A tyrosine on a helix, with lysines and an isoleucine on the neighbouring turns, was the most distinctive residue of this binding site. It belonged to the target, an integrative and conjugative element protein from Lactobacillales, and the binder was a nanobody. Every structure and every change in binding described here was computed, and none was measured.

Target sequence: MQTFNYDDFKNEKGIVSFSEAEQIYSSLLNSSNQLDKEFQEEWTTFVLLCVEYASARGKWLTLSREEKLTSDESRTVTHNKVIYQLKILKGLASEQGNDVAWFEKFNDDRKRIGDFACYVAYIYALNAR

Starting nanobody: EVQLLESGGGEVQPGGSLRLSCAASGFRVNFSFASWYRQAPGKQREWVSTILPDGTILYAESVKGRFTISRDNAKNTLYLQMSSLRAEDTAVYYCAKHRFGFDPDDLSNASWGQGTLVTVKP

Modelled complex:
Amino acid sequence: MQTFNYDDFKNEKGIVSFSEAEQIYSSLLNSSNQLDKEFQEEWTTFVLLCVEYASARGKWLTLSREEKLTSDESRTVTHNKVIYQLKILKGLASEQGNDVAWFEKFNDDRKRIGDFACYVAYIYALNAR
Amino acid sequence: EVQLLESGGGEVQPGGSLRLSCAASGFRVNFSFASWYRQAPGKQREWVSTILPDGTILYAESVKGRFTISRDNAKNTLYLQMSSLRAEDTAVYYCAKHRFGFDPDDLSNASWGQGTLVTVKP
């Protein structure tokens, strides 16, 4: 079974380049020290949802064309979870007076958010080693 | 600790109305995913409605146009205004907080209240 290949993400071929994802992630990381316990809990949920999405995307990419037509639900569900959770983070940060310019960089685009989620999952995997 | 307390259930005639409330604590309803579900006798628990943090409102097709979800952020309370009630709306109604992203089909990753019974008499 082929999983999501994090090394391909580093080549900046996605809608959100590896460099842009790194800048967004660094901005969120730097600002999270100022945010309350509720934000920190939802951030942890977001990271784990990103891992779930990256796993589902990796499995989906190994499917045949016919299987992809009938087996897309898990990837779509996890993608939606990531998108909704990101909106929670934006709302919590905004309420506490923090800069949310990082959220606008996604332009509410599913693919941009998905590419960022894979970057977050990649960082999580590096830190877990 | 997350707690959810439903109220407002009771007996009503067909075509009648009821307003359900879900008092929440341990989380903020306007920054979470909280939903109404219902469970008729002998059936699986089914999703009814959700109001998302951005104000987007979702309904199951069976209740669209008859039920209205809302929230009061100051009281940390979720509401379900039910109108044009039918016999098939008889169920225990539950409030749920989704613990791992919003997924109306994932019942195991949710915190639940004890429920409030709605009975629509024939």

That tyrosine was the target's Y84, and at the start the nanobody's F33, L52 and F102 gathered around it. Binder F33 and P53 covered target I88, F31 lay across G91, L92 and E95, and F100 rested on L48 and L49. Salt bridges joined binder R28 to target E38 and E95, and binder D54 to target K87. Each mutant was compared with the working design, the best variant up to that point.

## Mutant 1: T56I

T56I, in CDR2, gave a better predicted binder and became the working design. Neither threonine nor isoleucine held a steady contact with the target. Over in CDR1, R28 gained a salt bridge to target D36, along with packing and a backbone hydrogen bond to E38, though the contacts did not show how the mutation led to this.

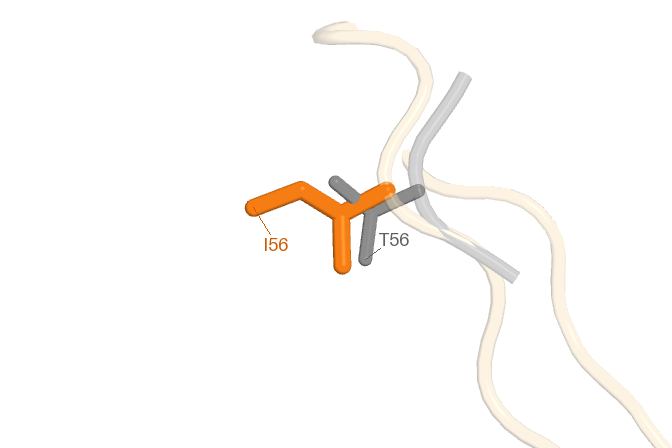
T56I, with the old side chain in gray and the new one in orange; target residues, blue in other close-ups, were too distant to draw. Throughout, dashed lines are the polar contacts of just the one model drawn; the description keeps to bonds found in a majority of the models.

## Mutant 2: A110V

The CDR3 mutation A110V ranked higher and was carried forward. Valine is bulkier and more hydrophobic than alanine, but neither residue steadily touched the target, so the contacts left the gain unexplained.

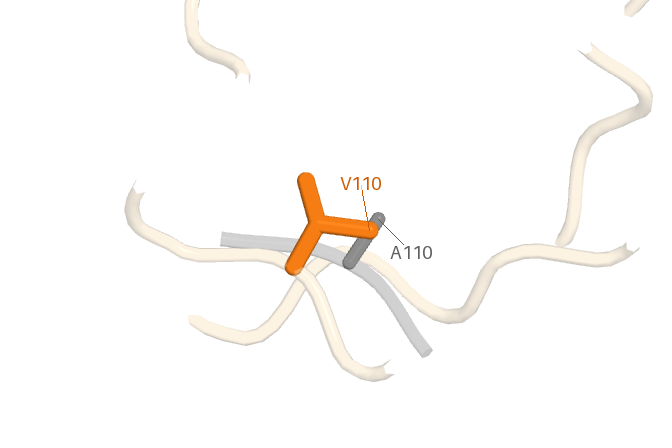
A110V, with no target residue near enough to show.

## Mutant 3: D54R

D54R, in CDR2, ranked far worse and was dropped. The aspartate had formed a salt bridge with target K87 while packing against Y84 and hydrogen bonding to it. With arginine, no reliable complex emerged. Placing a long, positive side chain beside a lysine probably turned attraction into repulsion.

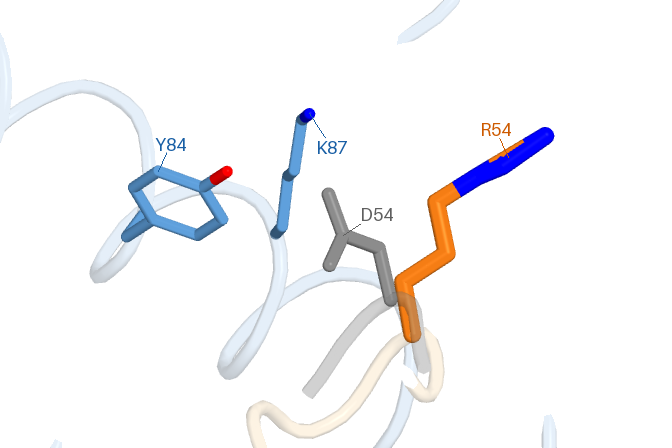
D54R laid onto the earlier design's pose, beside target Y84 and K87.

## Mutant 4: K97H

In CDR3, K97H was predicted to be strongly deleterious, so lysine stayed. It had formed a salt bridge with target E42, whereas the histidine mutant could not be placed with confidence. Histidine is shorter and mostly uncharged at neutral pH, and likely lacked both the reach and the charge to pair with that glutamate.

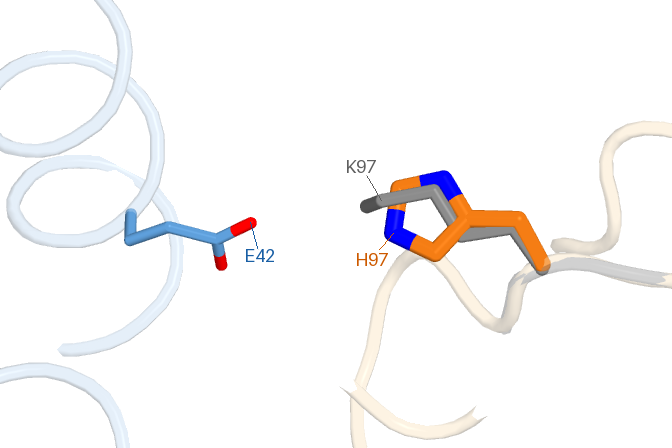
K97H superimposed on the earlier design's pose, with target E42.

## Mutant 5: L52Y

L52Y, in CDR2, outperformed the working design in silico and took its place. Both side chains packed against target Y84, but an aromatic ring may have offered it a broader, flatter partner. Elsewhere, binder F100 gained a backbone hydrogen bond to target K81, while binder D54 lost its salt bridge to K87.

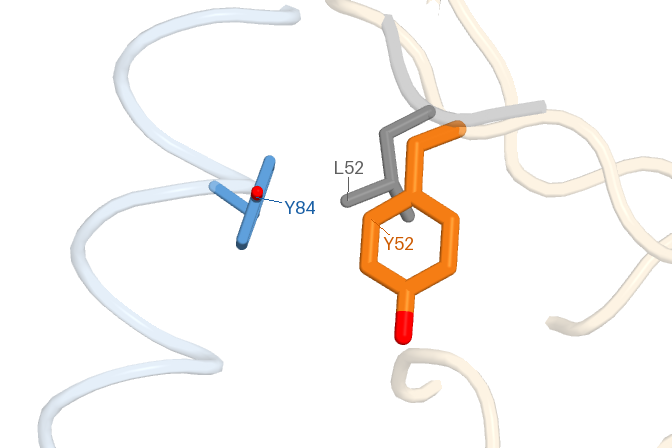
L52Y next to target Y84.

## Mutant 6: F100Y

Adding a hydroxyl in CDR3 with F100Y produced a better predicted binder, and the mutation was kept. Phenylalanine had lain against target T45, L48 and L49, with a backbone hydrogen bond to K81. Tyrosine held on to T45 and L49, gave up the L48 and K81 contacts, and hydrogen bonded to E52.

A ring with a polar tip plausibly suited this hydrophobic patch bordered by a glutamate. The binder also recovered the salt bridge from D54 to target K87, and its R28 settled against Q96.

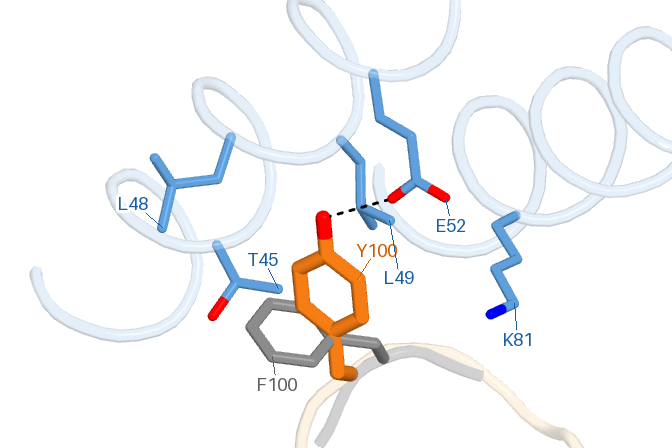
F100Y among target T45, L48, L49, E52 and K81.

## Mutant 7: Y52D

Y52D was predicted to be neutral, and the working design kept its tyrosine. Position 52 exchanged packing on target Y84 for a salt bridge with K87. Binder P53 shifted from Y84 to K87, Y100 picked up L48 and F102 met Y84, while R28 lost touch with target L92 and Q96. These gains and losses may have roughly cancelled.

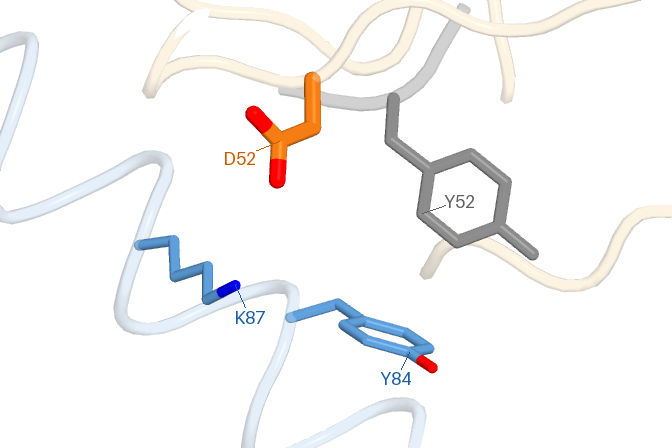
Y52D with target Y84 and K87.

## Mutant 8: D54V

D54V made a much poorer predicted binder and was set aside. No convincing bound arrangement was found. Valine is close to aspartate in size but can neither pair with target K87 nor hydrogen bond to Y84 through its side chain, which suggested that losing this polar chemistry was costly even without a charge reversal.

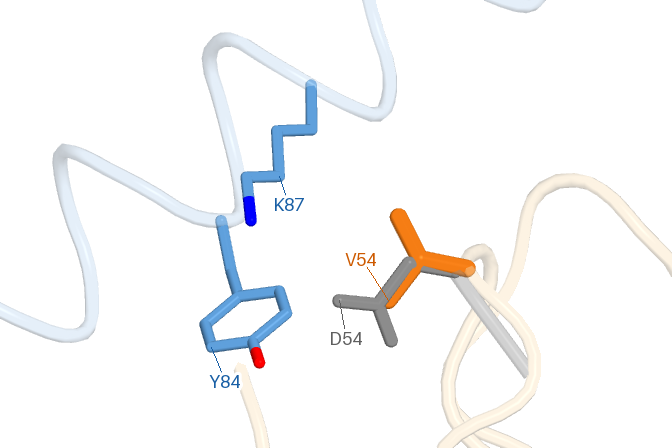
D54V placed on the earlier design's pose, near target Y84 and K87.

## Mutant 9: S32L

With S32L in CDR1, the design ranked far lower, and serine was retained. The serine had only grazed target I88, yet the leucine mutant had no trustworthy placement. So slight a contact did not explain the loss, although a larger side chain might have crowded the loop between binder F31 and F33.

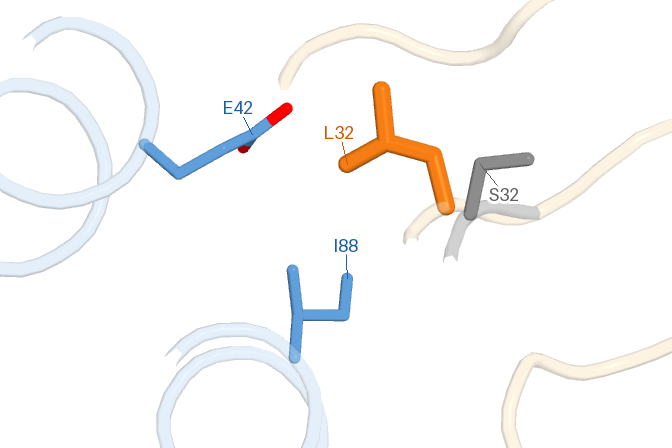
S32L laid over the earlier design's pose, with target E42 and I88.

## Mutant 10: F33L

F33L, also in CDR1, ranked about the same and was not adopted. Phenylalanine had spanned target Y84 and I88, whereas leucine reached only I88. Binder P53 and D54 also lost their contacts with Y84, and D54 packed against K87 instead. A smaller hydrophobic residue apparently sufficed while I88 stayed covered.

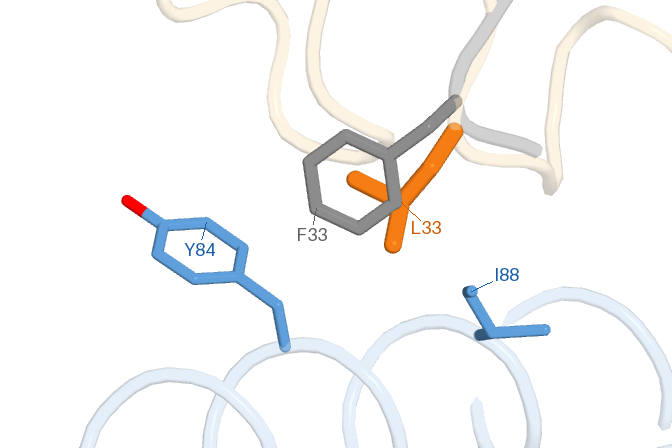
F33L beside target Y84 and I88.

## Mutant 11: Y52I

Y52I underperformed badly in silico and was discarded. Like tyrosine, isoleucine packed against target Y84. Binder F102 and D103 gained packing on Y84 and K81 respectively, while P53 left Y84 and R28 left L92 and Q96.

The neutral Y52D mutant had suffered those same losses, so they could not explain the drop alone. Perhaps isoleucine, branched close to the backbone, fitted awkwardly while offering neither a ring nor a compensating salt bridge.

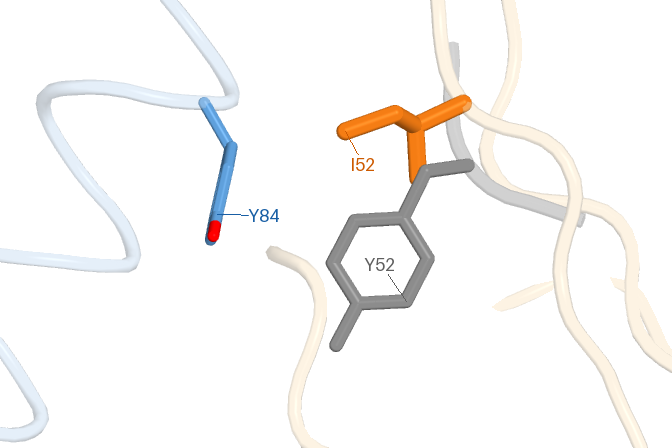
Y52I against target Y84.

## Mutant 12: R28V

The CDR1 mutation R28V ranked much worse, leaving the working design unchanged. Arginine had formed salt bridges with target D36 and E38, made a backbone hydrogen bond to E38, and packed against E38, L92 and Q96. The valine mutant yielded no dependable complex, presumably because a short, neutral side chain could not engage this acidic patch.

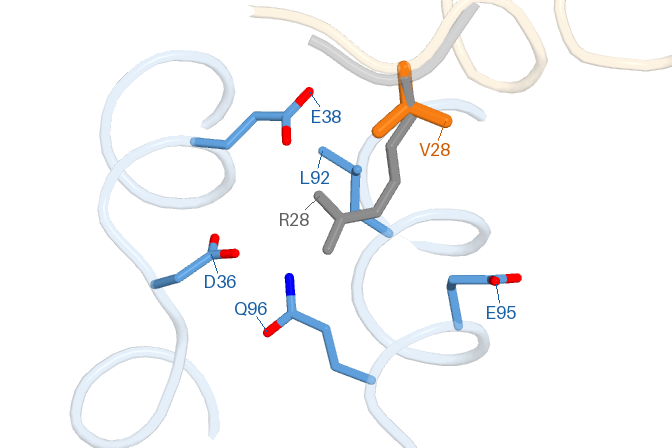
R28V with target D36, E38, L92, E95 and Q96.

## Mutant 13: R28P

R28P was a far poorer predicted binder and was not kept. Its position on the target was uncertain. Proline removed the charge that had paired with target D36 and E38, and it also restricts the backbone. Since valine had fared badly too, the loss of arginine was the simplest explanation.

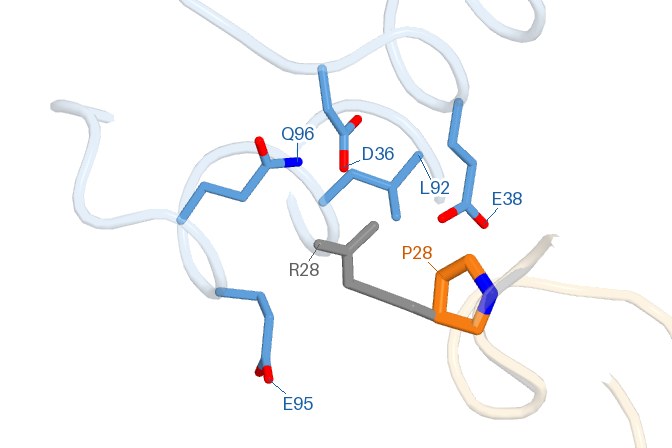
R28P overlaid on the earlier design's pose, with target D36, E38, L92, E95 and Q96.

## Mutant 14: F102Q

F102Q, in CDR3, was predicted to be highly deleterious, so phenylalanine remained. In the working design the ring only brushed target K81, yet glutamine left the complex poorly defined. Direct contacts did not account for this; the ring may have helped to hold CDR3 in shape.

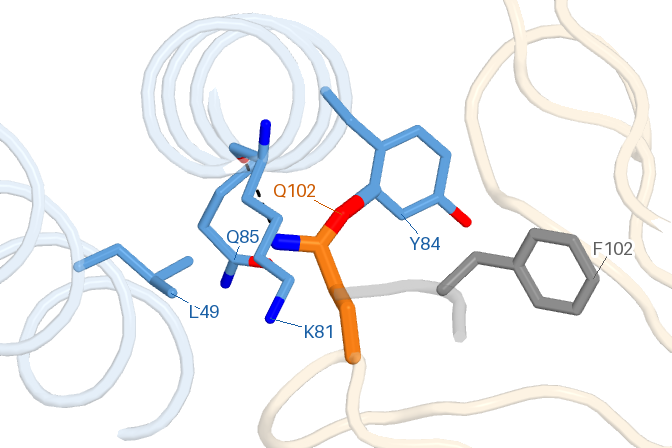
F102Q near target L49, K81, Y84 and Q85.

## Mutant 15: R99L

Removing a CDR3 charge with R99L left the ranking essentially unchanged, and the mutation was not carried forward. Both residues made only glancing contact with target T45. Binder Y100 gained packing on L48 and a hydrogen bond to its backbone, while R28 lost Q96. This arginine had no salt bridge to the target, which may be why it was dispensable.

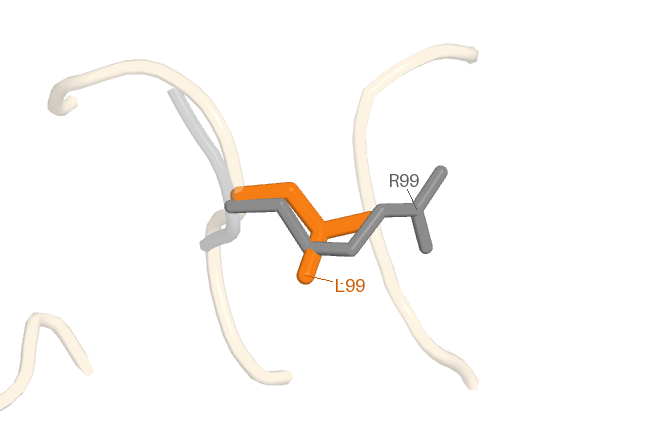
R99L, with no target residue close enough to be drawn.

## Mutant 16: D54Y

D54Y ranked far lower, and aspartate stayed. The tyrosine packed against target K87 and hydrogen bonded to the backbone of K87 and G91, but the salt bridge and aspartate's contacts with Y84 were gone. Binder P53 also lost Y84 and R28 lost Q96, while Y100 gained packing on E52. Together with the arginine and valine results, this pointed to a need for a small, negatively charged residue.

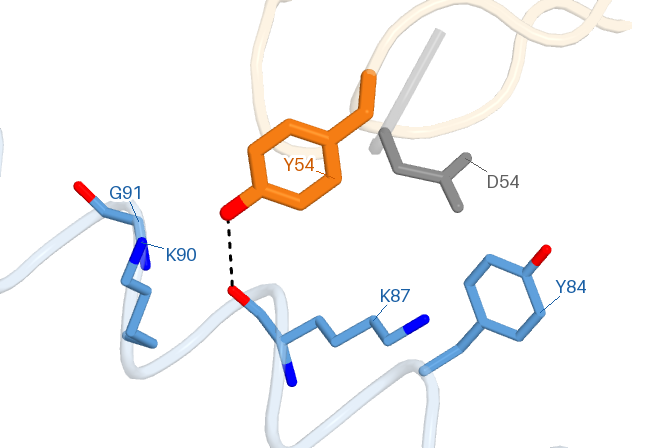
D54Y among target Y84, K87, K90 and G91.

## Mutant 17: F33E

F33E greatly underperformed in silico and was rejected. Phenylalanine had covered target Y84 and I88, and with glutamate no credible binding mode appeared. Burying a charge against that largely nonpolar surface was probably too costly.

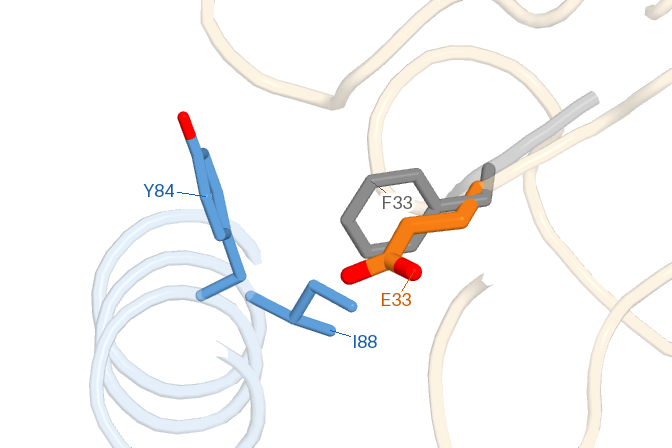
F33E set onto the earlier design's pose, beside target Y84 and I88.

## Mutant 18: F33W

Enlarging the ring with F33W gave a much poorer predicted binder, so phenylalanine was retained. Tryptophan kept the packing on target Y84 but lost I88, the reverse of the tolerated leucine. Binder Y100 traded its hydrogen bond to E52 for a backbone one to K81, and R28 lost Q96. The indole may have been too bulky to sit against I88 without disturbing the wider interface.

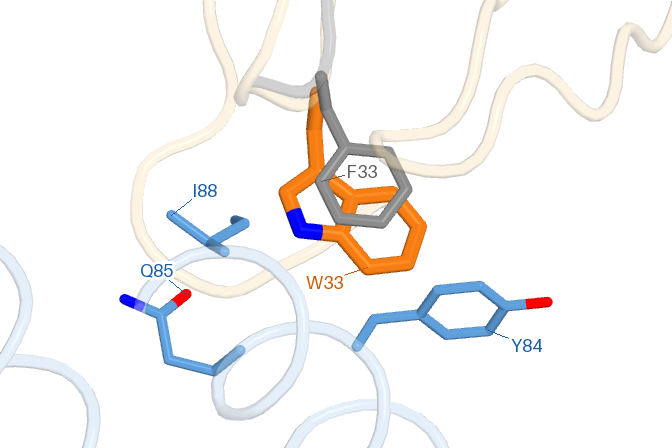
F33W with target Y84, Q85 and I88.

## The final design

The best design of the series carried L52Y, T56I, F100Y and A110V. It ranked far better than the starting nanobody, and its interface was predicted with moderate confidence.

Final sequence: EVQLLESGGGEVQPGGSLRLSCAASGFRVNFSFASWYRQAPGKQREWVSTIYPDGIILYAESVKGRFTISRDNAKNTLYLQMSSLRAEDTAVYYCAKHRYGFDPDDLSNVSWGQGTLVTVKP

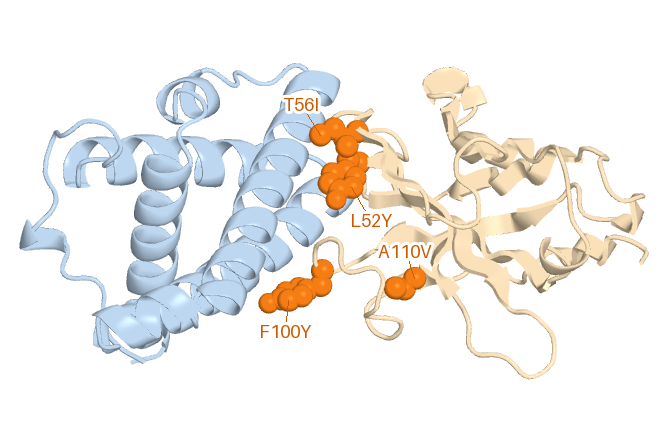
The whole final complex, with the target in pale blue, the binder in pale orange and the side chains that differ from the start as orange spheres.

## What this target wanted

The predictions favored matching charges: a long, positive R28 on the binder for target D36 and E38, K97 for target E42, and a compact, acidic D54 for target K87 and Y84. Every replacement tried at these positions ranked far worse.

They also favored well-sized hydrophobic side chains along the target's helices. Binder F31 covered G91, L92 and E95, and P53 sat on Y84 and I88, though neither was varied. Position 33 suited phenylalanine or leucine against I88. Position 52 did best with tyrosine on Y84 or aspartate paired with K87, and position 100 with a tyrosine that packed on T45 and L49 while reaching E52.

Besides disturbing the charged anchors, the changes to avoid in the binder were glutamate or tryptophan at 33, isoleucine at 52, leucine at 32 and glutamine at 102. At those last two positions, the predictions favored keeping serine and phenylalanine even though they scarcely touched the target.